# Side-chain replacements in a nanobody against a mycobacterial DUF732 protein

The target was a DUF732 domain-containing protein from Mycobacterium.

Target sequence: MQPTAIAAAAALSTLLLASGVPSAHADSQDDAYLKALAEAGVTGYPIDKLVTVGHMVCAYKSAGAAPWQMQNGLMEYGIAPQDLDPMVSTAVSTYCP

Starting nanobody, numbered sequentially along the chain: EVQLVESGGGVVQPGGSLRLSCAASGFTISNAVLYWYRQAAGIERELIASIFPDGYTKYVDSVKGRFTISRDNSENTMYLQMNSLRAEDTGLYYCTAFDLLGPGFSSGNPDYWGQGTLVTVSS

This is the structural model for those sequences.
Amino acid sequence: MQPTAIAAAAALSTLLLASGVPSAHADSQDDAYLKALAEAGVTGYPIDKLVTVGHMVCAYKSAGAAPWQMQNGLMEYGIAPQDLDPMVSTAVSTYCP
Amino acid sequence: EVQLVESGGGVVQPGGSLRLSCAASGFTISNAVLYWYRQAAGIERELIASIFPDGYTKYVDSVKGRFTISRDNSENTMYLQMNSLRAEDTGLYYCTAFDLLGPGFSSGNPDYWGQGTLVTVSS
């Protein structure tokens, strides 16, 4: 939604800034993903790491990886075993339904 | 037998552009997470861009909006388009890969590094 005023004379209403707020879609997926992880009890990781793991899960699925390949890769990336199932489930539902 | 070969570095003035290439052999990049790192003199290597098989990309703040990582699976090659270059972008640029299905999976650290290509931004 981009109601940019224009105008030179416009006092301010320009709102918006349509300007450079481009990555909205990716940001909202990340927010939904992070919220769902918190609700599933996955805590203790930097946010950047959690988002990266979500895309790693989808990459493994797209590549046709066996479950053990994905589990090993995520654990090697530093994910605790008890967090694997909720992270995989949440990533699939958010980033690669 | 895995090899990554960077190219495209050179000398450029501030504000200029360069496009780096990373040609891979010994594995197929379509199933890999690919990275660019850079290293300025006296500083540790810094991860600056990543691209995932699903197209997700990530950049450090200092290059967002100026650099674009991409890949061409049919050429088994990754690229880094660098625009609006600044003096602080000077350094040696390396590409690396994490092959999600590769037989070399062993410790989880990136094991595949190129030799680097030098980028010098100077007036």

All structures and binding changes were computed predictions, not measurements.

1. F98W, in CDR3, was predicted to strengthen binding greatly. The phenylalanine had only grazed target Y60, whereas the tryptophan packed against both M56 and Y60, probably because its larger ring system could span these hydrophobic side chains. Nanobody S107 also settled against target G73 and gained a hydrogen bond to its backbone. This variant became the template, the best design so far and the basis for further replacements.

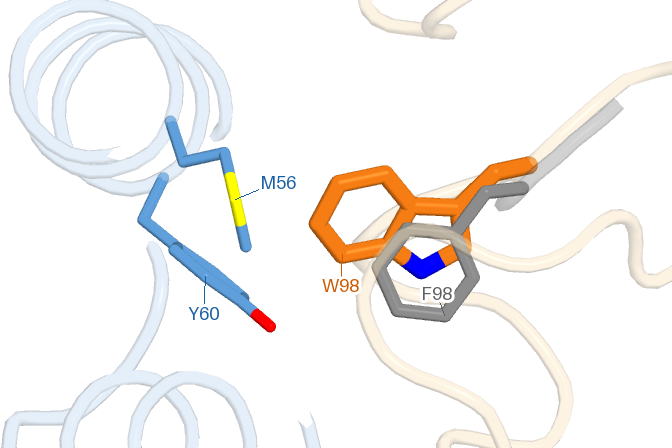
F98W beside target M56 and Y60, with the old side chain gray, the new one orange and target residues blue. In every panel, a dashed line is a polar contact in that particular model; only those that persist from model to model count as bonds in the text.

2. With N31D in CDR1 and Y56F in CDR2, predicted binding was stronger. Like the asparagine before it, D31 hydrogen-bonded to target S62 and lay against A63, while F56 kept the tyrosine's packing with target V51 and H55. The tyrosine hydroxyl therefore seemed dispensable, but the unchanged contacts did not explain the gain, and neither replacement could be credited alone. Both were carried into the template.

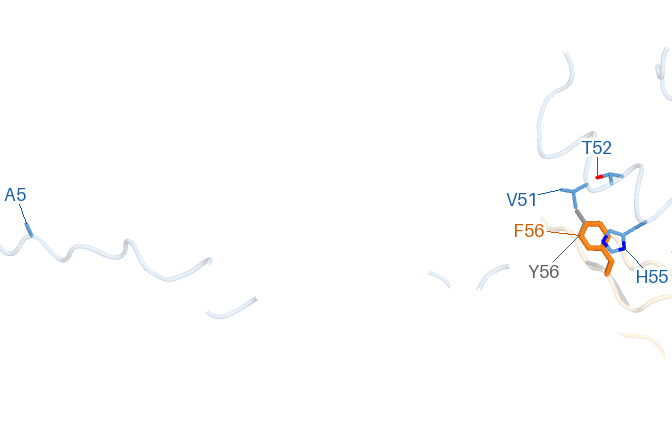
Y56F with target V51, T52 and H55.

3. The variant combining V33F and L101Y was predicted to bind much worse. Where valine had just reached target A59, F33 lay against M56, A59 and Y60. However, the nanobody adopted a different pose, and Y101 exchanged the leucine's packing with target A63 and A65 for a glancing contact with Y77. The added bulk may not have fitted the earlier arrangement, and the template was kept.

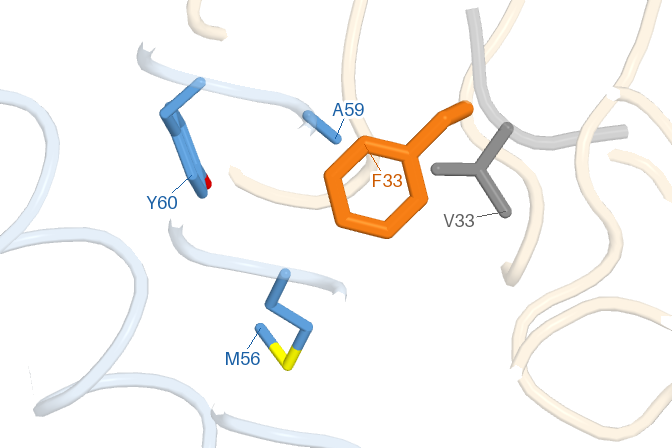
V33F with target M56, A59 and Y60.

4. Together, L100R and G108A in CDR3 had a strongly negative predicted effect. In the template, L100 rested on target A59 and Y60, and G108 lightly touched target M56. The variant could not be placed reliably, so its contacts were unknown. A charged arginine may have suited the leucine's hydrophobic site poorly, or alanine may have restricted a loop that needed glycine's flexibility. Neither replacement was retained.

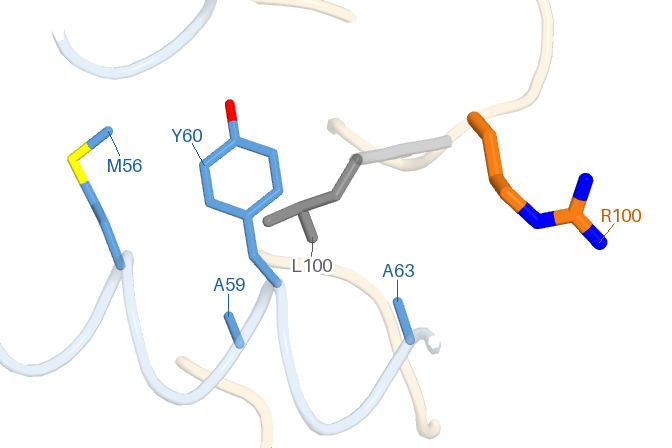
L100R, laid onto the template's pose, with target M56, A59, Y60 and A63.

5. K58D, in CDR2, was predicted to weaken binding sharply. The lysine had formed a salt bridge with target D48 and a hydrogen bond to T52, and the aspartate kept only a faint contact with T52. Shortening the side chain and reversing its charge probably removed an electrostatic anchor and may have added repulsion from D48. Lysine stayed.

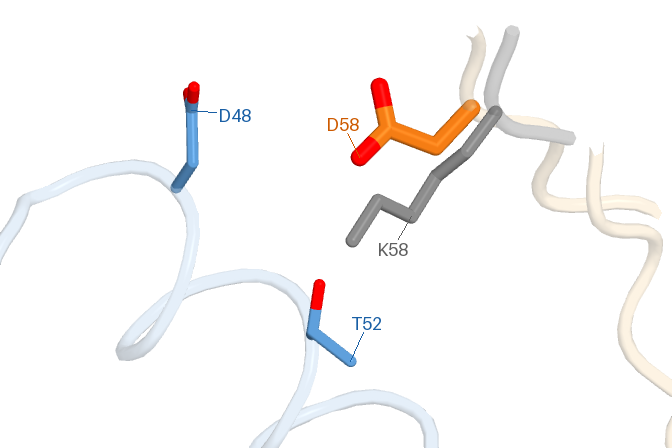
K58D with target D48 and T52.

6. The CDR2 replacement F52L was predicted to be very harmful. The phenylalanine had packed against target H55 and M56, and with leucine no dependable pose emerged. Because leucine is also hydrophobic, the result suggested that this site needed the ring's size or flat face. The template kept F52.

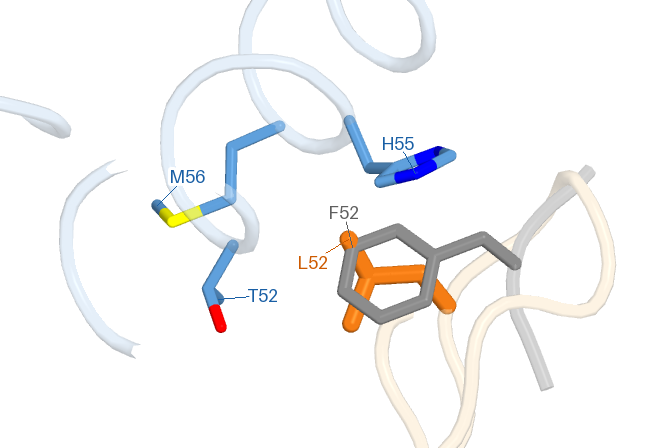
F52L with target T52, H55 and M56.

7. Predicted binding was weaker with V33I and S107E. I33 sat more fully against target A59 than valine had, while E107 kept only Y77 from the serine's by now marginal contacts with target G73, E76 and Y77. Elsewhere, nanobody K58 gained packing with target T52, and the backbone of L101 hydrogen-bonded to target Q69. These added contacts did not account for the decline, although placing a glutamate near target E76 may have been unfavorable. The pair was dropped.

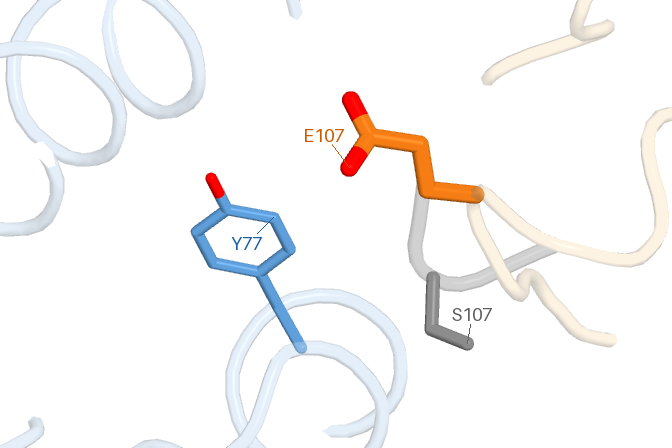
S107E near target Y77, with the template laid onto the variant's pose.

8. D31H made predicted binding much weaker. Histidine preserved both the hydrogen bond to target S62 and the packing against A63, so the contacts offered no explanation. The lost negative charge or the larger side chain might have mattered. Aspartate remained in the template.

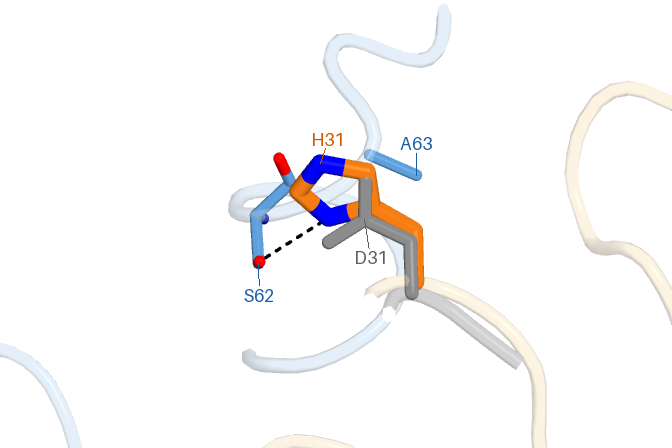
D31H with target S62 and A63.

9. The variant carrying F56L and S107M was predicted to bind far worse. In the template, F56 lay against target V51 and H55, while S107 only skimmed G73, E76 and Y77. The variant had no trustworthy placement on the target. Loss of the aromatic ring was a plausible cause, but this pair could not separate it from the effect of methionine, and both were discarded.

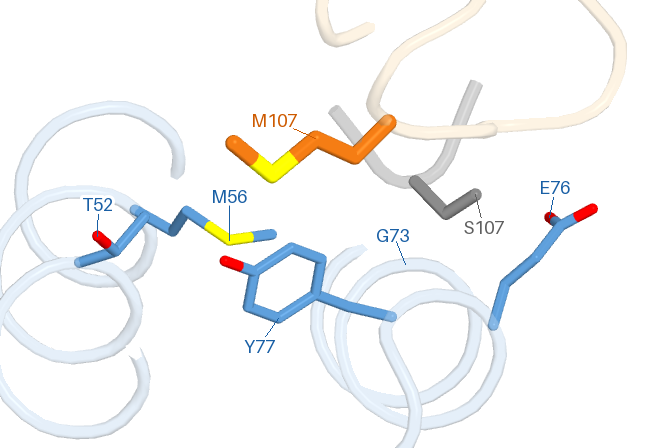
S107M with target G73, E76 and Y77.

10. Combining D31Y with L100K was predicted to be highly harmful. Y31 only brushed target S62, without the aspartate's hydrogen bond or its packing against A63. K100 left the leucine's site on target A59 and Y60 and just reached Q69. The pose shifted, and although nanobody F56 gained packing with target T52, W98 lost its packing with target M56 and L101 with target A63. As in variant 4, a positive charge at position 100 was suspect but was not tested alone. The template was unchanged.

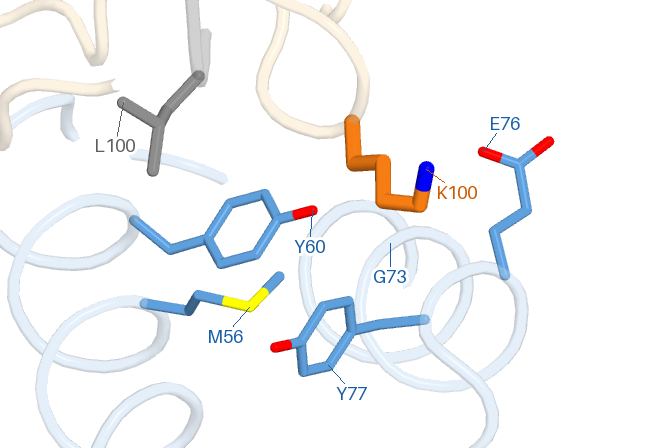
L100K with target M56, Y60, G73, E76 and Y77, the template being laid onto the variant's pose.

11. W98F, which restored the starting residue, had a negative predicted effect. The tryptophan's packing against target M56 and Y60 shrank to a slight touch on Y60, the pose moved, and nanobody D31 lost its hydrogen bond to target S62. This mirrored variant 1 and suggested that the larger ring helped to position the whole nanobody. Tryptophan was retained.

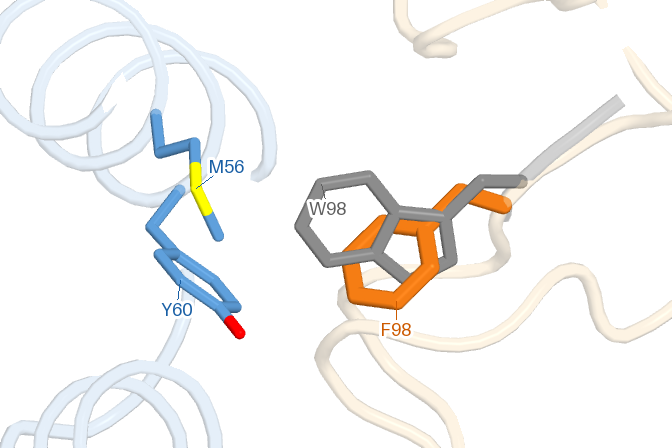
W98F with target M56 and Y60.

12. L101F was predicted to weaken binding greatly. Phenylalanine kept the leucine's contacts with target A63 and A65 and added Q69, but nanobody D31 no longer packed against A63. A rigid ring may have fitted less well where the target's helix gives way to a loop, although such small contact changes hardly explained so large a loss. Leucine stayed.

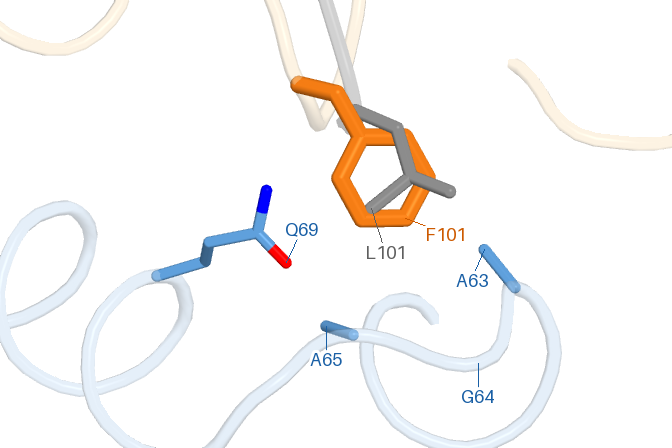
L101F with target A63, G64, A65 and Q69.

13. With S107K, the nanobody was predicted to bind much worse. Serine had made light contact with target G73, E76 and Y77, whereas lysine found no consistent partner and the pose shifted. The nearby acidic E76 thus yielded no salt bridge, perhaps because a long side chain could not be accommodated here. The replacement was not kept.

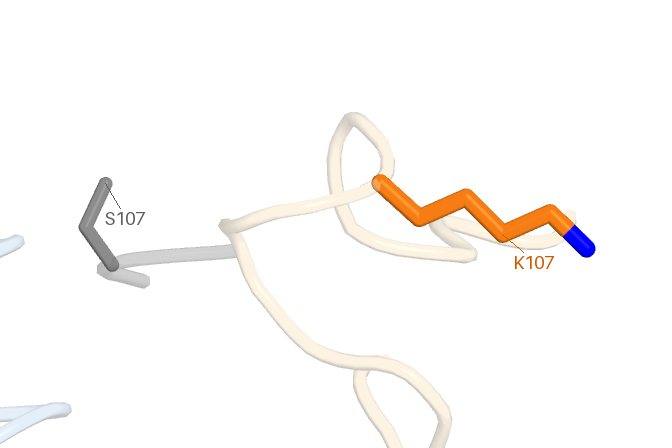
S107K, with the template laid onto the variant's pose and no target residue close enough to be drawn.

14. The predicted effect of W98Y was strongly negative. Tryptophan had covered target M56 and Y60, but the tyrosine variant could not be positioned with confidence. Along with the phenylalanine result, this implied that an aromatic ring alone was insufficient, and a polar hydroxyl may have been a further liability on this hydrophobic patch. W98 remained.

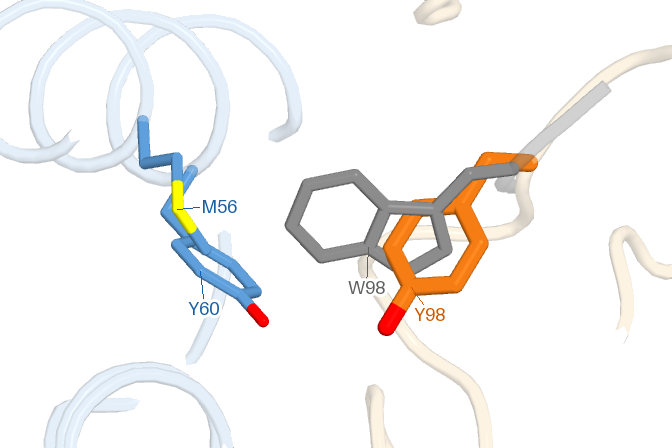
W98Y with target M56 and Y60.

15. F52L paired with S107T gave far weaker predicted binding. No reliable pose replaced the one in which F52 lay against target H55 and M56 and S107 skirted G73, E76 and Y77. F52L alone had caused a large predicted loss in variant 6, so little could be learned about threonine except that it did not compensate. The template stood.

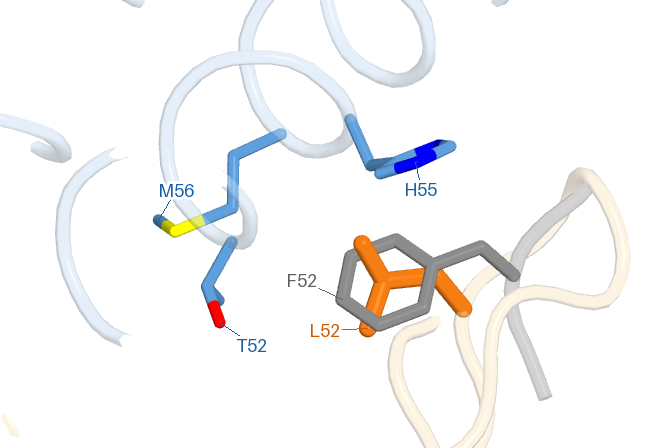
F52L beside target T52, H55 and M56.

16. W98V and L101G together were predicted to be severely harmful. Both cut back side chains that had supplied hydrophobic packing, W98 with target M56 and Y60 and L101 with target A63 and A65, and the variant's placement was uncertain. Lost nonpolar surface was the likely cause, and glycine may also have loosened CDR3, but the two contributions could not be separated. Neither was carried forward.

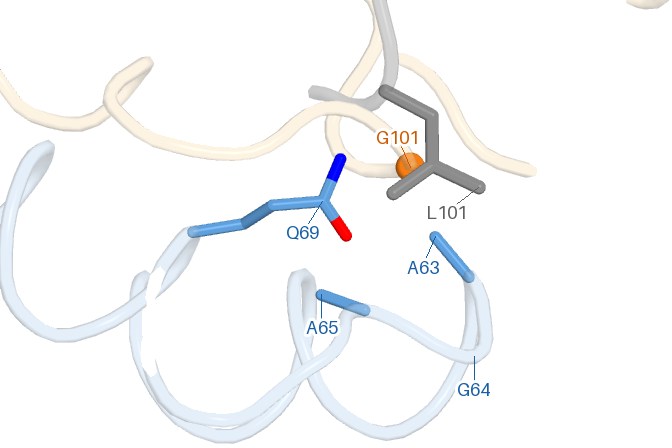
L101G, laid onto the template's pose, with target A63, G64, A65 and Q69.

17. F56L on its own was predicted to weaken binding markedly. Without the ring that had rested on target V51 and H55, no convincing pose was found, so this replacement could have sufficed for the loss in variant 9. Tyrosine and phenylalanine had both packed here, which pointed to a need for a flat aromatic face. The template kept F56.

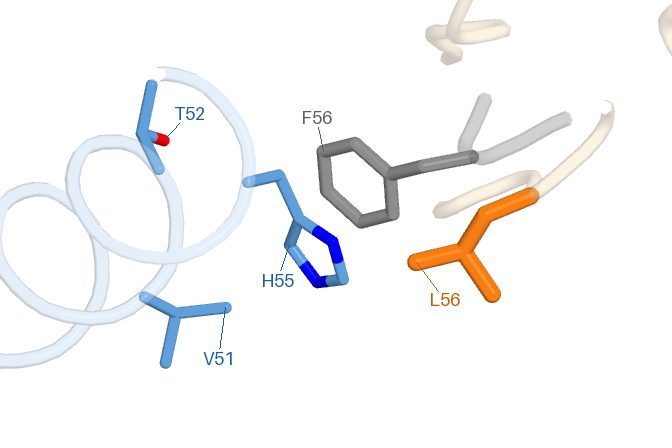
F56L with target V51, T52 and H55.

The best design overall was variant 2, carrying N31D, Y56F and F98W. It was predicted to bind much better than the starting nanobody, with moderate confidence in its modelled interface.

Final nanobody: EVQLVESGGGVVQPGGSLRLSCAASGFTISDAVLYWYRQAAGIERELIASIFPDGFTKYVDSVKGRFTISRDNSENTMYLQMNSLRAEDTGLYYCTAWDLLGPGFSSGNPDYWGQGTLVTVSS

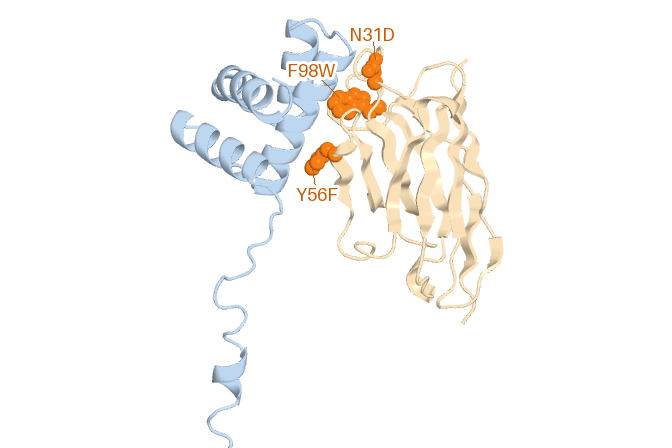
The final complex, with the target pale blue, the nanobody pale orange and the side chains that differ from the start as orange spheres.

Against this target, the predictions favored closely fitted hydrophobic side chains along the helical surface from V51 to A63. The clearest preference was for tryptophan at nanobody position 98, over target M56 and Y60. Aromatic rings were also favored at position 52, against target H55 and M56, and at position 56, against target V51 and H55. Leucines at 100 and 101 covered target A59, Y60, A63 and A65, and nanobody P53, which was never varied, also rested on A59.

Among polar residues, the predictions favored lysine at 58, paired with target D48 and T52, and aspartate over histidine at 31, beside target S62. Nanobody D54 hydrogen-bonded to target H55 but was not tested. The predictions argued against smaller side chains at 98, leucine at 52 or 56, charge reversal at 58, phenylalanine at 101 and lysine at 107. Positive charge at 100 and extra bulk at 33 also looked unfavorable, although that evidence came only from paired replacements.